Shaping a minibinder for an Erythrobacter RidA family protein

A phenylalanine on a serine-rich loop is the landmark of this site on a RidA family protein from Erythrobacter. Around it lie a short glycine-containing strand, an arginine-bearing loop and an alanine-rich turn. The starting binder has 81 residues and meets them with a helix and a sheet.

Target sequence: MPHPTTILTAALTLVLAGTPALAQNAPATTPEFLPNTGSSAPFSRAVQVGDTLYLAGQLGFARSTDADQTNGIEAETRRAMERIGETLALYGLTHDALFKCTVWLANIDDFGAFNAVYRTFFKEGRYPTRSTMAVKALAAGAQIEIVCIAYNPKTNSRLGARSPTSFSQ

Starting binder: MKLIYSKELDVPTKEFKNKHLEIQKELIEKYGVEPVDMFSAPLGQWLVEILKSKDGKILVILDMEQEPGSDEVNIKIEVYE

Folding the sequences together gives this model.
């Protein structure tokens, strides 16, 4: 009973059901780092891994060229979300590509006002997953920081993906 | 591109928002640049801002860093031509 055919088991694995050969044919995914434009900061603005685009965080400080330089959670939320959109646009994407966001607030009492602005960037039924938390402080007196992750399929050469044919230019 | 100007300064947190705008206005006036990018890392508290001239001949990098618990923001300005 015990070990009549013991050895031939292995199969299981693959069991894993799938066959090993099929799994081995999956292409390797190498992270692609967006160039940092000479900054000495020890983090990347964006990194593409497979079909996933990981974005750096965004603060909402006014710039001197902004028409609205007001401070406050609503203005900072809007600017942070707009800057996320600017990075997405480098890949031919919009906020519709986002599927996860993490939000840090300097003051939890700002949650309602933050949320009212944040939701305007998404279509109903297509909100990313989200974690929102309050922290004791954010850098330089920022009221919010937002970090998001986007879907950017690399296998579709016509949708902003980097296909082999496009690099041959 | 060649580094043509560099400055580093420390600014109290409560003064940062005003100082940041002042620095940008000075850079825009002197070099004809405009902000084109900004991004950050939380808690390590590093903010990067990129400004470029319309002709692409001038690049400005602002690296702004604050250690957790510090009351000062370090601002490093580099201008390239």

Every gain, loss and unchanged result below is a computational estimate, as is every structure, and none has been measured. Mutations are always in the binder, and each design is built on and compared with the best design so far.

What does F39H/E49R do? Binder F39 rests against target F43, R45 and A56, while binder E49 only grazes target R63.

Prediction: The modelled interface deteriorates sharply, and the binder has no reliable placement. Histidine may cover the patch less well, or the new arginine may repel target R63; the effects cannot be separated.

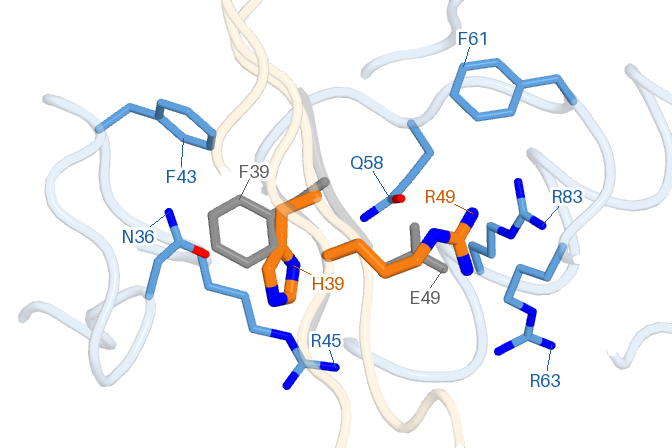
F39H/E49R near target F43, R45 and R63, with old side chains gray, new ones orange and target residues blue. Here and below, any dashes link polar atoms that lie close in one sampled model; the text follows the consensus of the predictions, so the two can differ.

How does F39R/S40A/Q45R fare? Binder F39 covers the patch just described, S40 hydrogen-bonds to target G57 and E145, and binder Q45 brushes target A139.

Prediction: Predicted affinity increases, and this becomes the best design so far. Binder R39 keeps contact with target F43 and R45 and adds hydrogen bonds to N36 and the F43 backbone. Binder A40 gives up the hydroxyl's bonds but retains backbone pairing with target G57, while binder R45 makes only light contact. Arginine's combination of a greasy stem and polar tip may help at 39, though no single mutation can be credited.

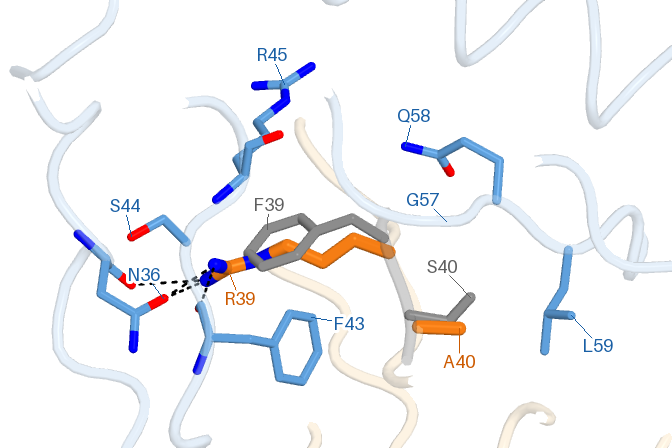
F39R and S40A beside target N36, F43, R45 and G57.

What follows from R39V/I61L/D63Y? Binder R39 bonds to target N36 and F43, I61 lies against target G38 and S39, and D63 hydrogen-bonds to that serine.

Prediction: The combination is predicted to be very damaging. Binder V39 still touches target F43 and R45 but makes no hydrogen bonds, L61 loses target G38, and Y63 bonds to target S40 instead. Binder W46 also leaves target F43, suggesting that the sheet sits differently against the loop.

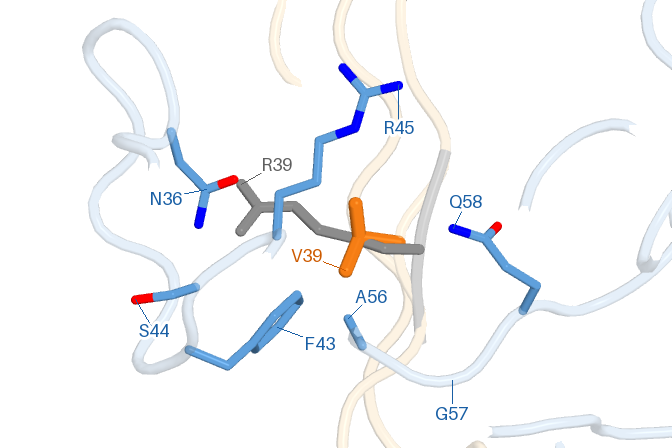
R39V among target N36, F43, R45 and A56.

What about P42G/I61V? Binder P42, in a loop, skims target E145, and I61 meets target G38 and S39.

Prediction: The modelled interface improves, and both mutations are carried forward. Each new residue keeps its predecessor's partners. Binder V48 gains target S39 and Q66 gains target A139, though R39 loses its bond to the target F43 backbone. A more flexible loop or a smaller side chain may allow closer seating, but the contacts do not settle the cause.

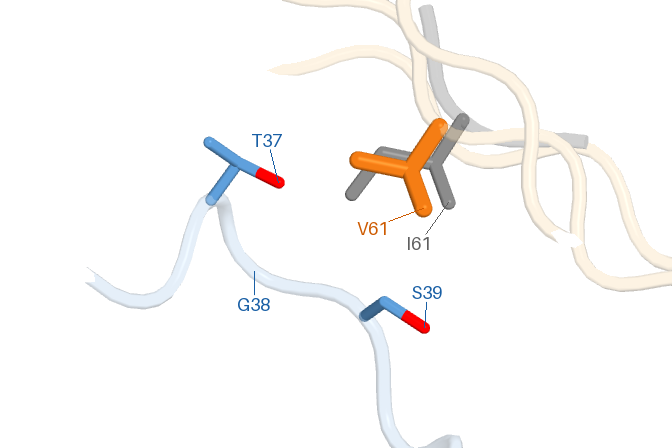
I61V facing target T37, G38 and S39.

What happens with L43S? Binder L43 nestles against target W104, V135 and L138, and its backbone bonds to target A139 and E145.

Prediction: Predicted affinity decreases. The serine holds no lasting contact with the target, so even the backbone bonds disappear. Leucine probably anchors this binder loop by burying itself in the hydrophobic patch, which a small polar side chain cannot do.

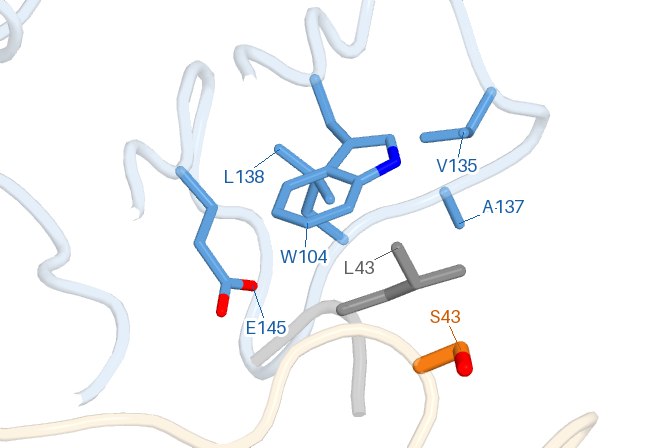
L43S beside target W104, V135 and L138.

Where does D37E/A40V/Q66N lead? Binder D37 forms a salt bridge with target R45, A40 pairs with target G57 and touches L59, and Q66 meets target A139 and the A140 backbone.

Prediction: The modelled interface deteriorates, although all those interactions survive. Binder V40 now also presses against target G57, Q58 and E145, while binder M38 loses target R63. A branched side chain may crowd the paired strands, but the other mutations could contribute.

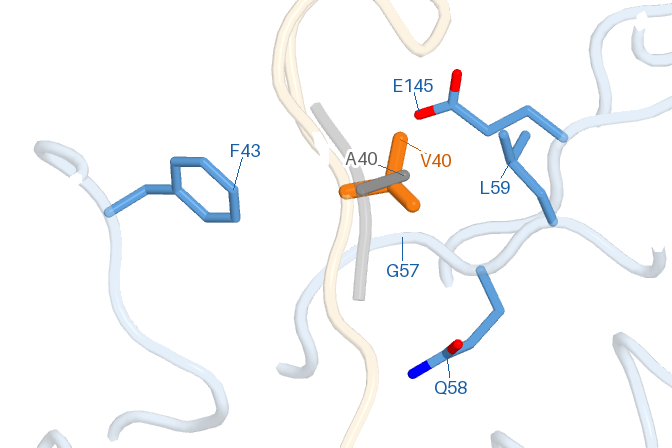
A40V next to target G57, Q58, L59 and E145.

What is the effect of D63Q? Binder D63 touches target S39 and hydrogen-bonds to it.

Prediction: The mutation is predicted to be tolerated, with essentially no change, and D63 stays. Glutamine keeps the hydrogen bond, which suggests that a polar partner for the serine need not carry a charge.

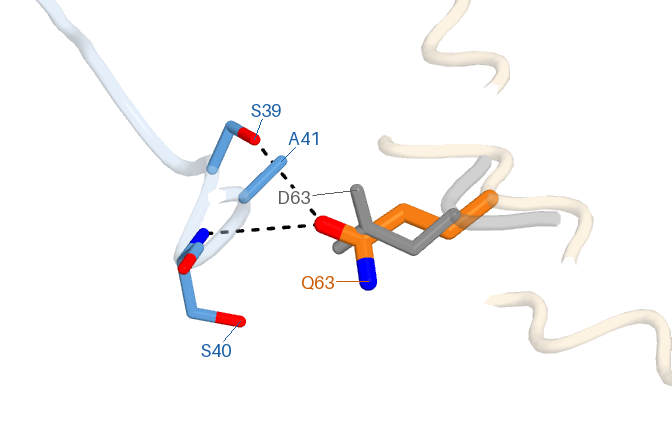
D63Q alongside target S39, S40 and A41.

How does the binder respond to L43W/R45M/Q66W? Binder L43 fills the patch at target W104, while binder R45 and Q66 touch target A139, with Q66 also bonding to the A140 backbone.

Prediction: Predicted affinity falls steeply, and no dependable complex emerges. Tryptophan may be too large for the leucine's place or for the turn beside binder position 66, but neither is tested alone.

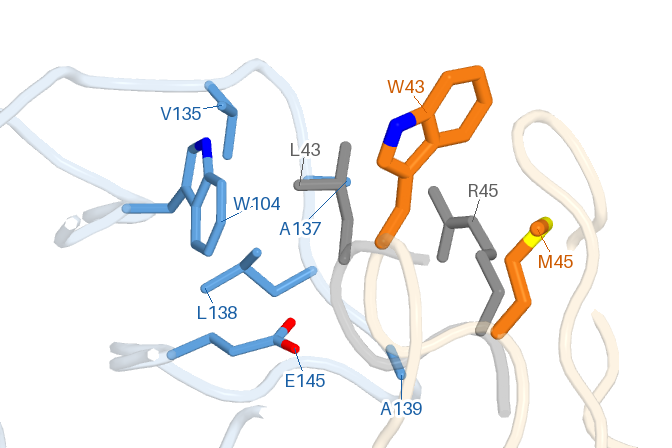
L43W and R45M near target W104, V135, L138 and A139.

What comes of A40M/W46E? Binder A40 lies against target G57 and L59, and W46 spreads over target A41, P42 and F43.

Prediction: This pair is predicted to be severely damaging, leaving the binding position uncertain. Methionine may not fit beside the paired backbones, and glutamate would bring a charge onto a nonpolar surface.

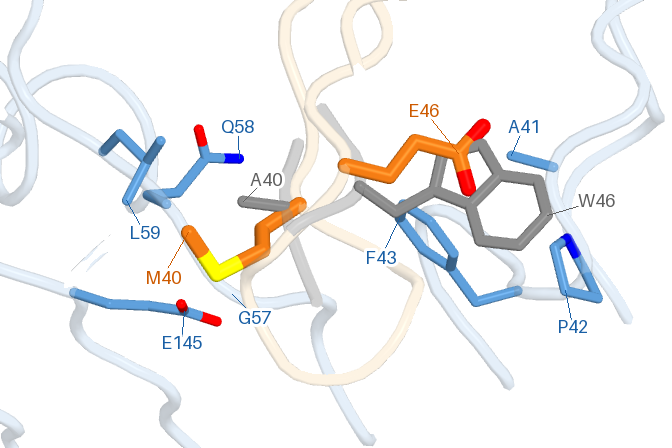
A40M/W46E laid onto the earlier design's pose, with target P42, F43, G57 and L59.

And A41F on its own? Binder A41 makes contact with target F43.

Prediction: The modelled interface deteriorates drastically, with no trustworthy docking arrangement. Although two aromatic rings can stack favorably, the likely problem is space: this position seems to have room for a methyl group and not for a ring.

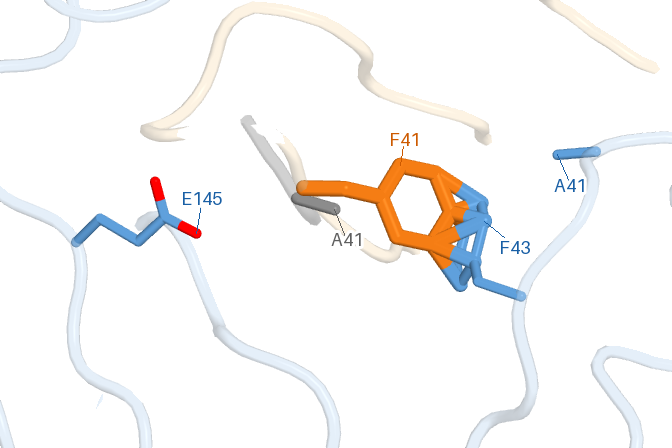
A41F near target A41, F43 and E145.

What does W46M bring? The large ring of binder W46 covers target A41, P42 and F43.

Prediction: The mutation is predicted to be advantageous and joins the best design so far. Methionine keeps target P42 and F43 while releasing A41. Binder V36 gains a backbone hydrogen bond to target R45, and binder R39 no longer sits close to that like charge. A slimmer, flexible hydrophobic side chain may let the sheet settle more comfortably.

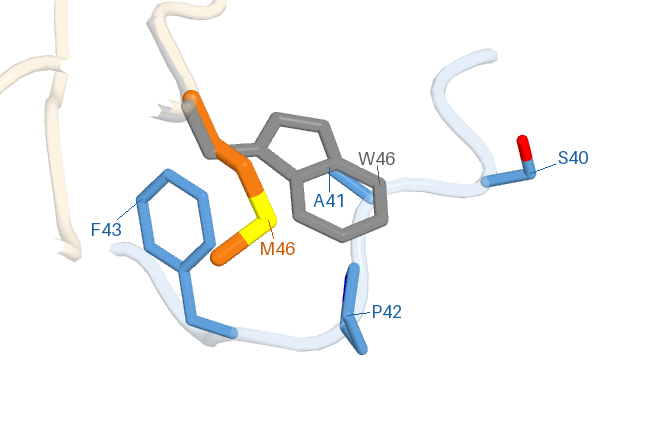
W46M against target A41, P42 and F43.

How does K17R/E49K/I50F turn out? Binder K17 leans on target F61, forms a salt bridge with E76 and bonds to the G141 backbone. Binder E49 and I50 only skirt target R63 and T37, respectively.

Prediction: Predicted affinity decreases greatly, and the complex cannot be modelled with confidence. As with the earlier E49R, a positive charge arrives near target R63, so repulsion is plausible, though neither design isolates it.

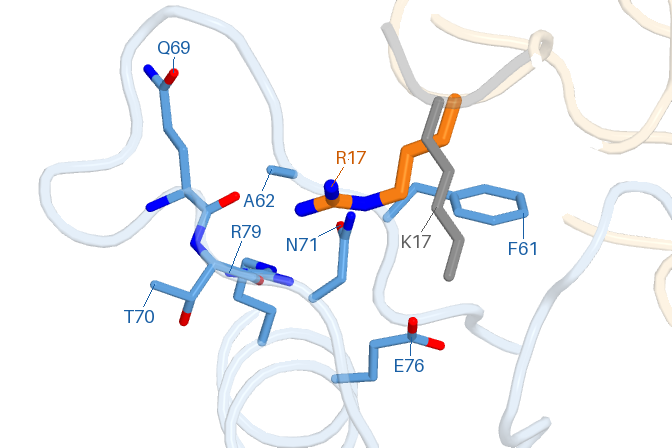
K17R laid onto the earlier design's pose, near target F61, N71 and E76.

What does E78D do? Binder E78 has only a glancing contact with target G38.

Prediction: The modelled interface is essentially unchanged, and E78 is retained. The shorter aspartate makes no persistent contact, suggesting that this peripheral position contributes little.

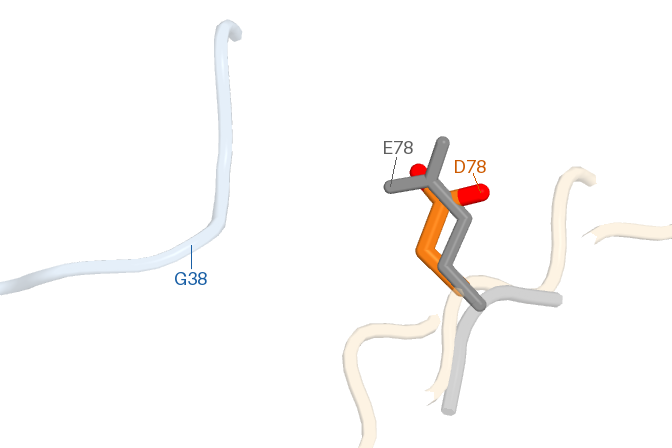
E78D near target G38.

What results from Q24M/P35Q/R39L? Binder Q24 hydrogen-bonds to the side chain and backbone of target S64, P35 rests on target R63 and T65, and R39 bonds to target N36.

Prediction: These mutations are predicted to be highly damaging, and the binder finds no convincing position. Methionine and leucine cannot supply the side-chain hydrogen bonds they replace, which may explain part of the loss.

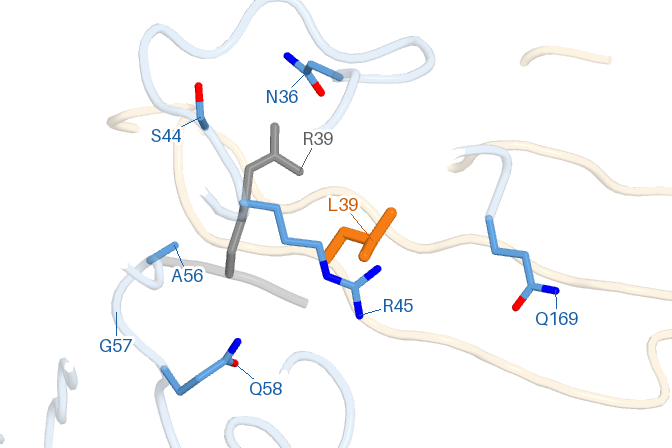
R39L laid onto the earlier design's pose, near target N36, R45 and A56.

What about L21Q/P35L? Binder L21 lies along target A62, R63 and S64, while P35 meets target R63 and T65.

Prediction: The modelled interface deteriorates markedly. Binder Q21 gains hydrogen bonds to target Q69 and the A62 backbone, but H20 loses its own bond to that backbone. Binder L35 loses target T65, and M38 loses target R63. The new polar contacts apparently do not make up for a poorer fit around this loop.

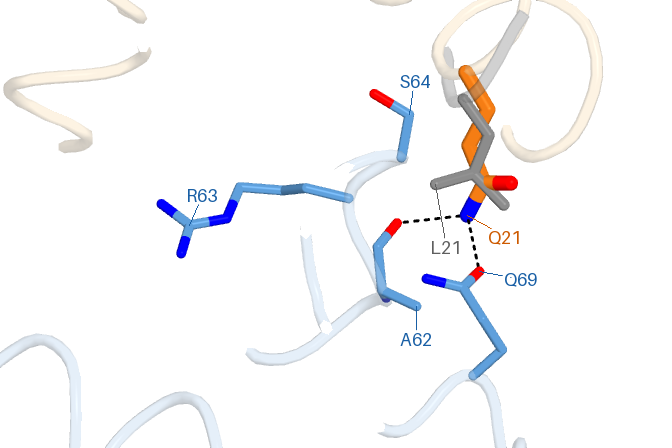
L21Q beside target A62, R63, S64 and Q69.

How does T13N/K17A/Q66E compare? Binder T13 touches target A140, K17 engages target F61, E76 and G141, and Q66 meets target A139 and A140.

Prediction: There is a large drop in predicted affinity. Binder N13 and E66 keep their predecessors' contacts, whereas A17 merely brushes target N71. Losing lysine's salt bridge, hydrogen bond and packing is the likeliest cause, although the new charge at 66 could also matter.

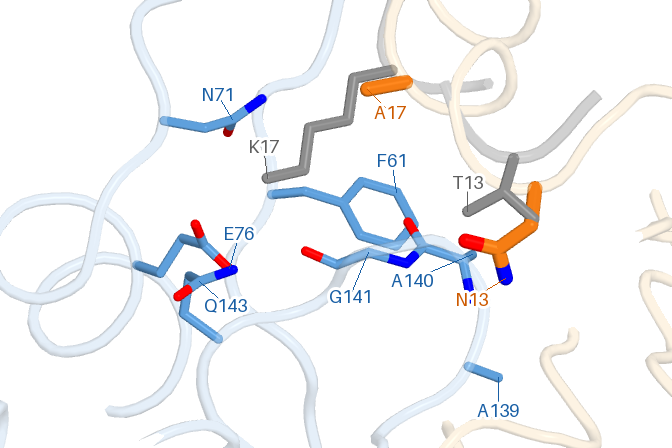
K17A and T13N near target F61, E76, A140 and G141.

What happens with R39F/A40S/M46H? Binder R39 bonds to target N36, A40 pairs with target G57, and M46 covers target P42 and F43.

Prediction: Predicted affinity decreases. Binder F39 and S40 recover their original contacts, including the serine's bond to target E145, but the bond to target N36 goes. Binder H46 trades target P42 for A41, and V36 loses its bond to target R45. The result fits the earlier gains at these positions without showing which matters most.

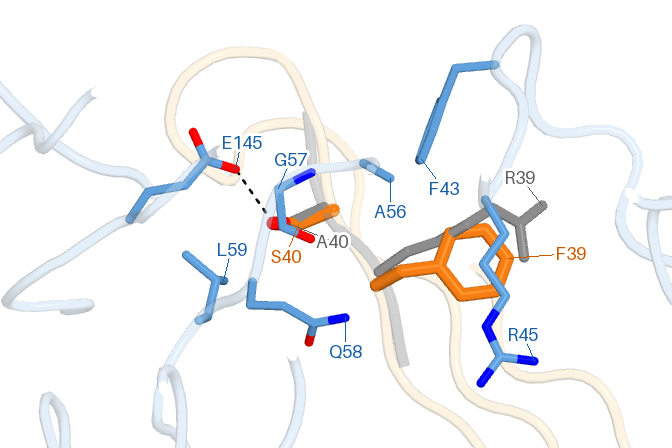
R39F and A40S among target F43, R45, G57 and E145.

What is the outcome of F16L/A41R/K52Y? Binder F16 contacts target F61 and A140, binder A41 touches target F43, and K52 has no stable partner.

Prediction: The modelled interface deteriorates severely, with no reliable bound arrangement. Arginine at 41 probably meets the same shortage of space as phenylalanine did, though the other mutations may add to the loss.

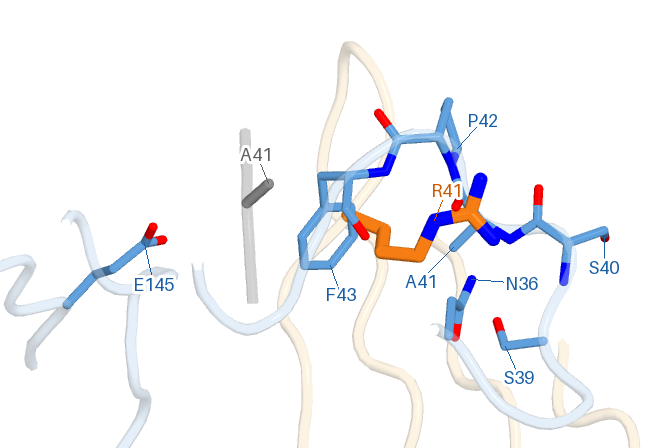
A41R laid onto the earlier design's pose, near target S39, P42 and F43.

The best design overall is the one completed by W46M, carrying F39R/S40A/P42G/Q45R/W46M/I61V. Its interface is modelled with confidence, and its predicted affinity is far above that of the starting binder.

Final binder: MKLIYSKELDVPTKEFKNKHLEIQKELIEKYGVEPVDMRAAGLGRMLVEILKSKDGKILVVLDMEQEPGSDEVNIKIEVYE

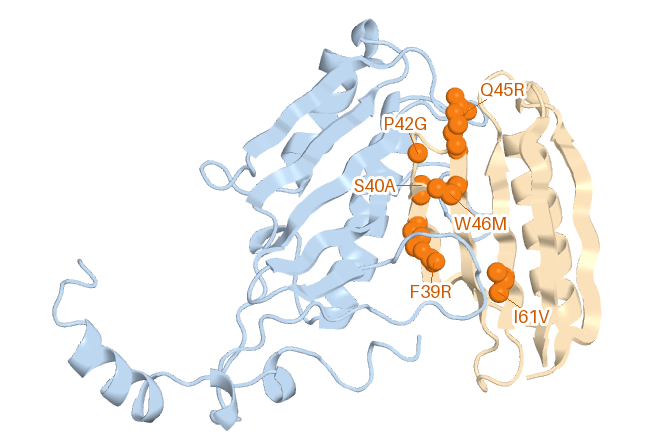
The final complex, with the target pale blue, the binder pale orange and the side chains that differ from the start as orange spheres.

For this target, the predictions favor a binder strand that pairs with target G57, with small residues at binder positions 40 and 41. The clearest single-mutation evidence supports alanine over phenylalanine at 41, leucine at 43 against target W104, V135 and L138, and flexible methionine at 46 over target P42 and F43. Binder position 63 accepts aspartate or glutamine as a partner for target S39.

Less directly, the predictions favor binder R39 reaching target N36, G42 in the loop and a compact V61. They also support keeping binder K17 against target F61 and E76, and L21, Q24 and P35 around target R63 and S64. They argue against bulk at binder 40 and 41, a small polar residue at 43 and, tentatively, a charge at 46 or a positive one at 49.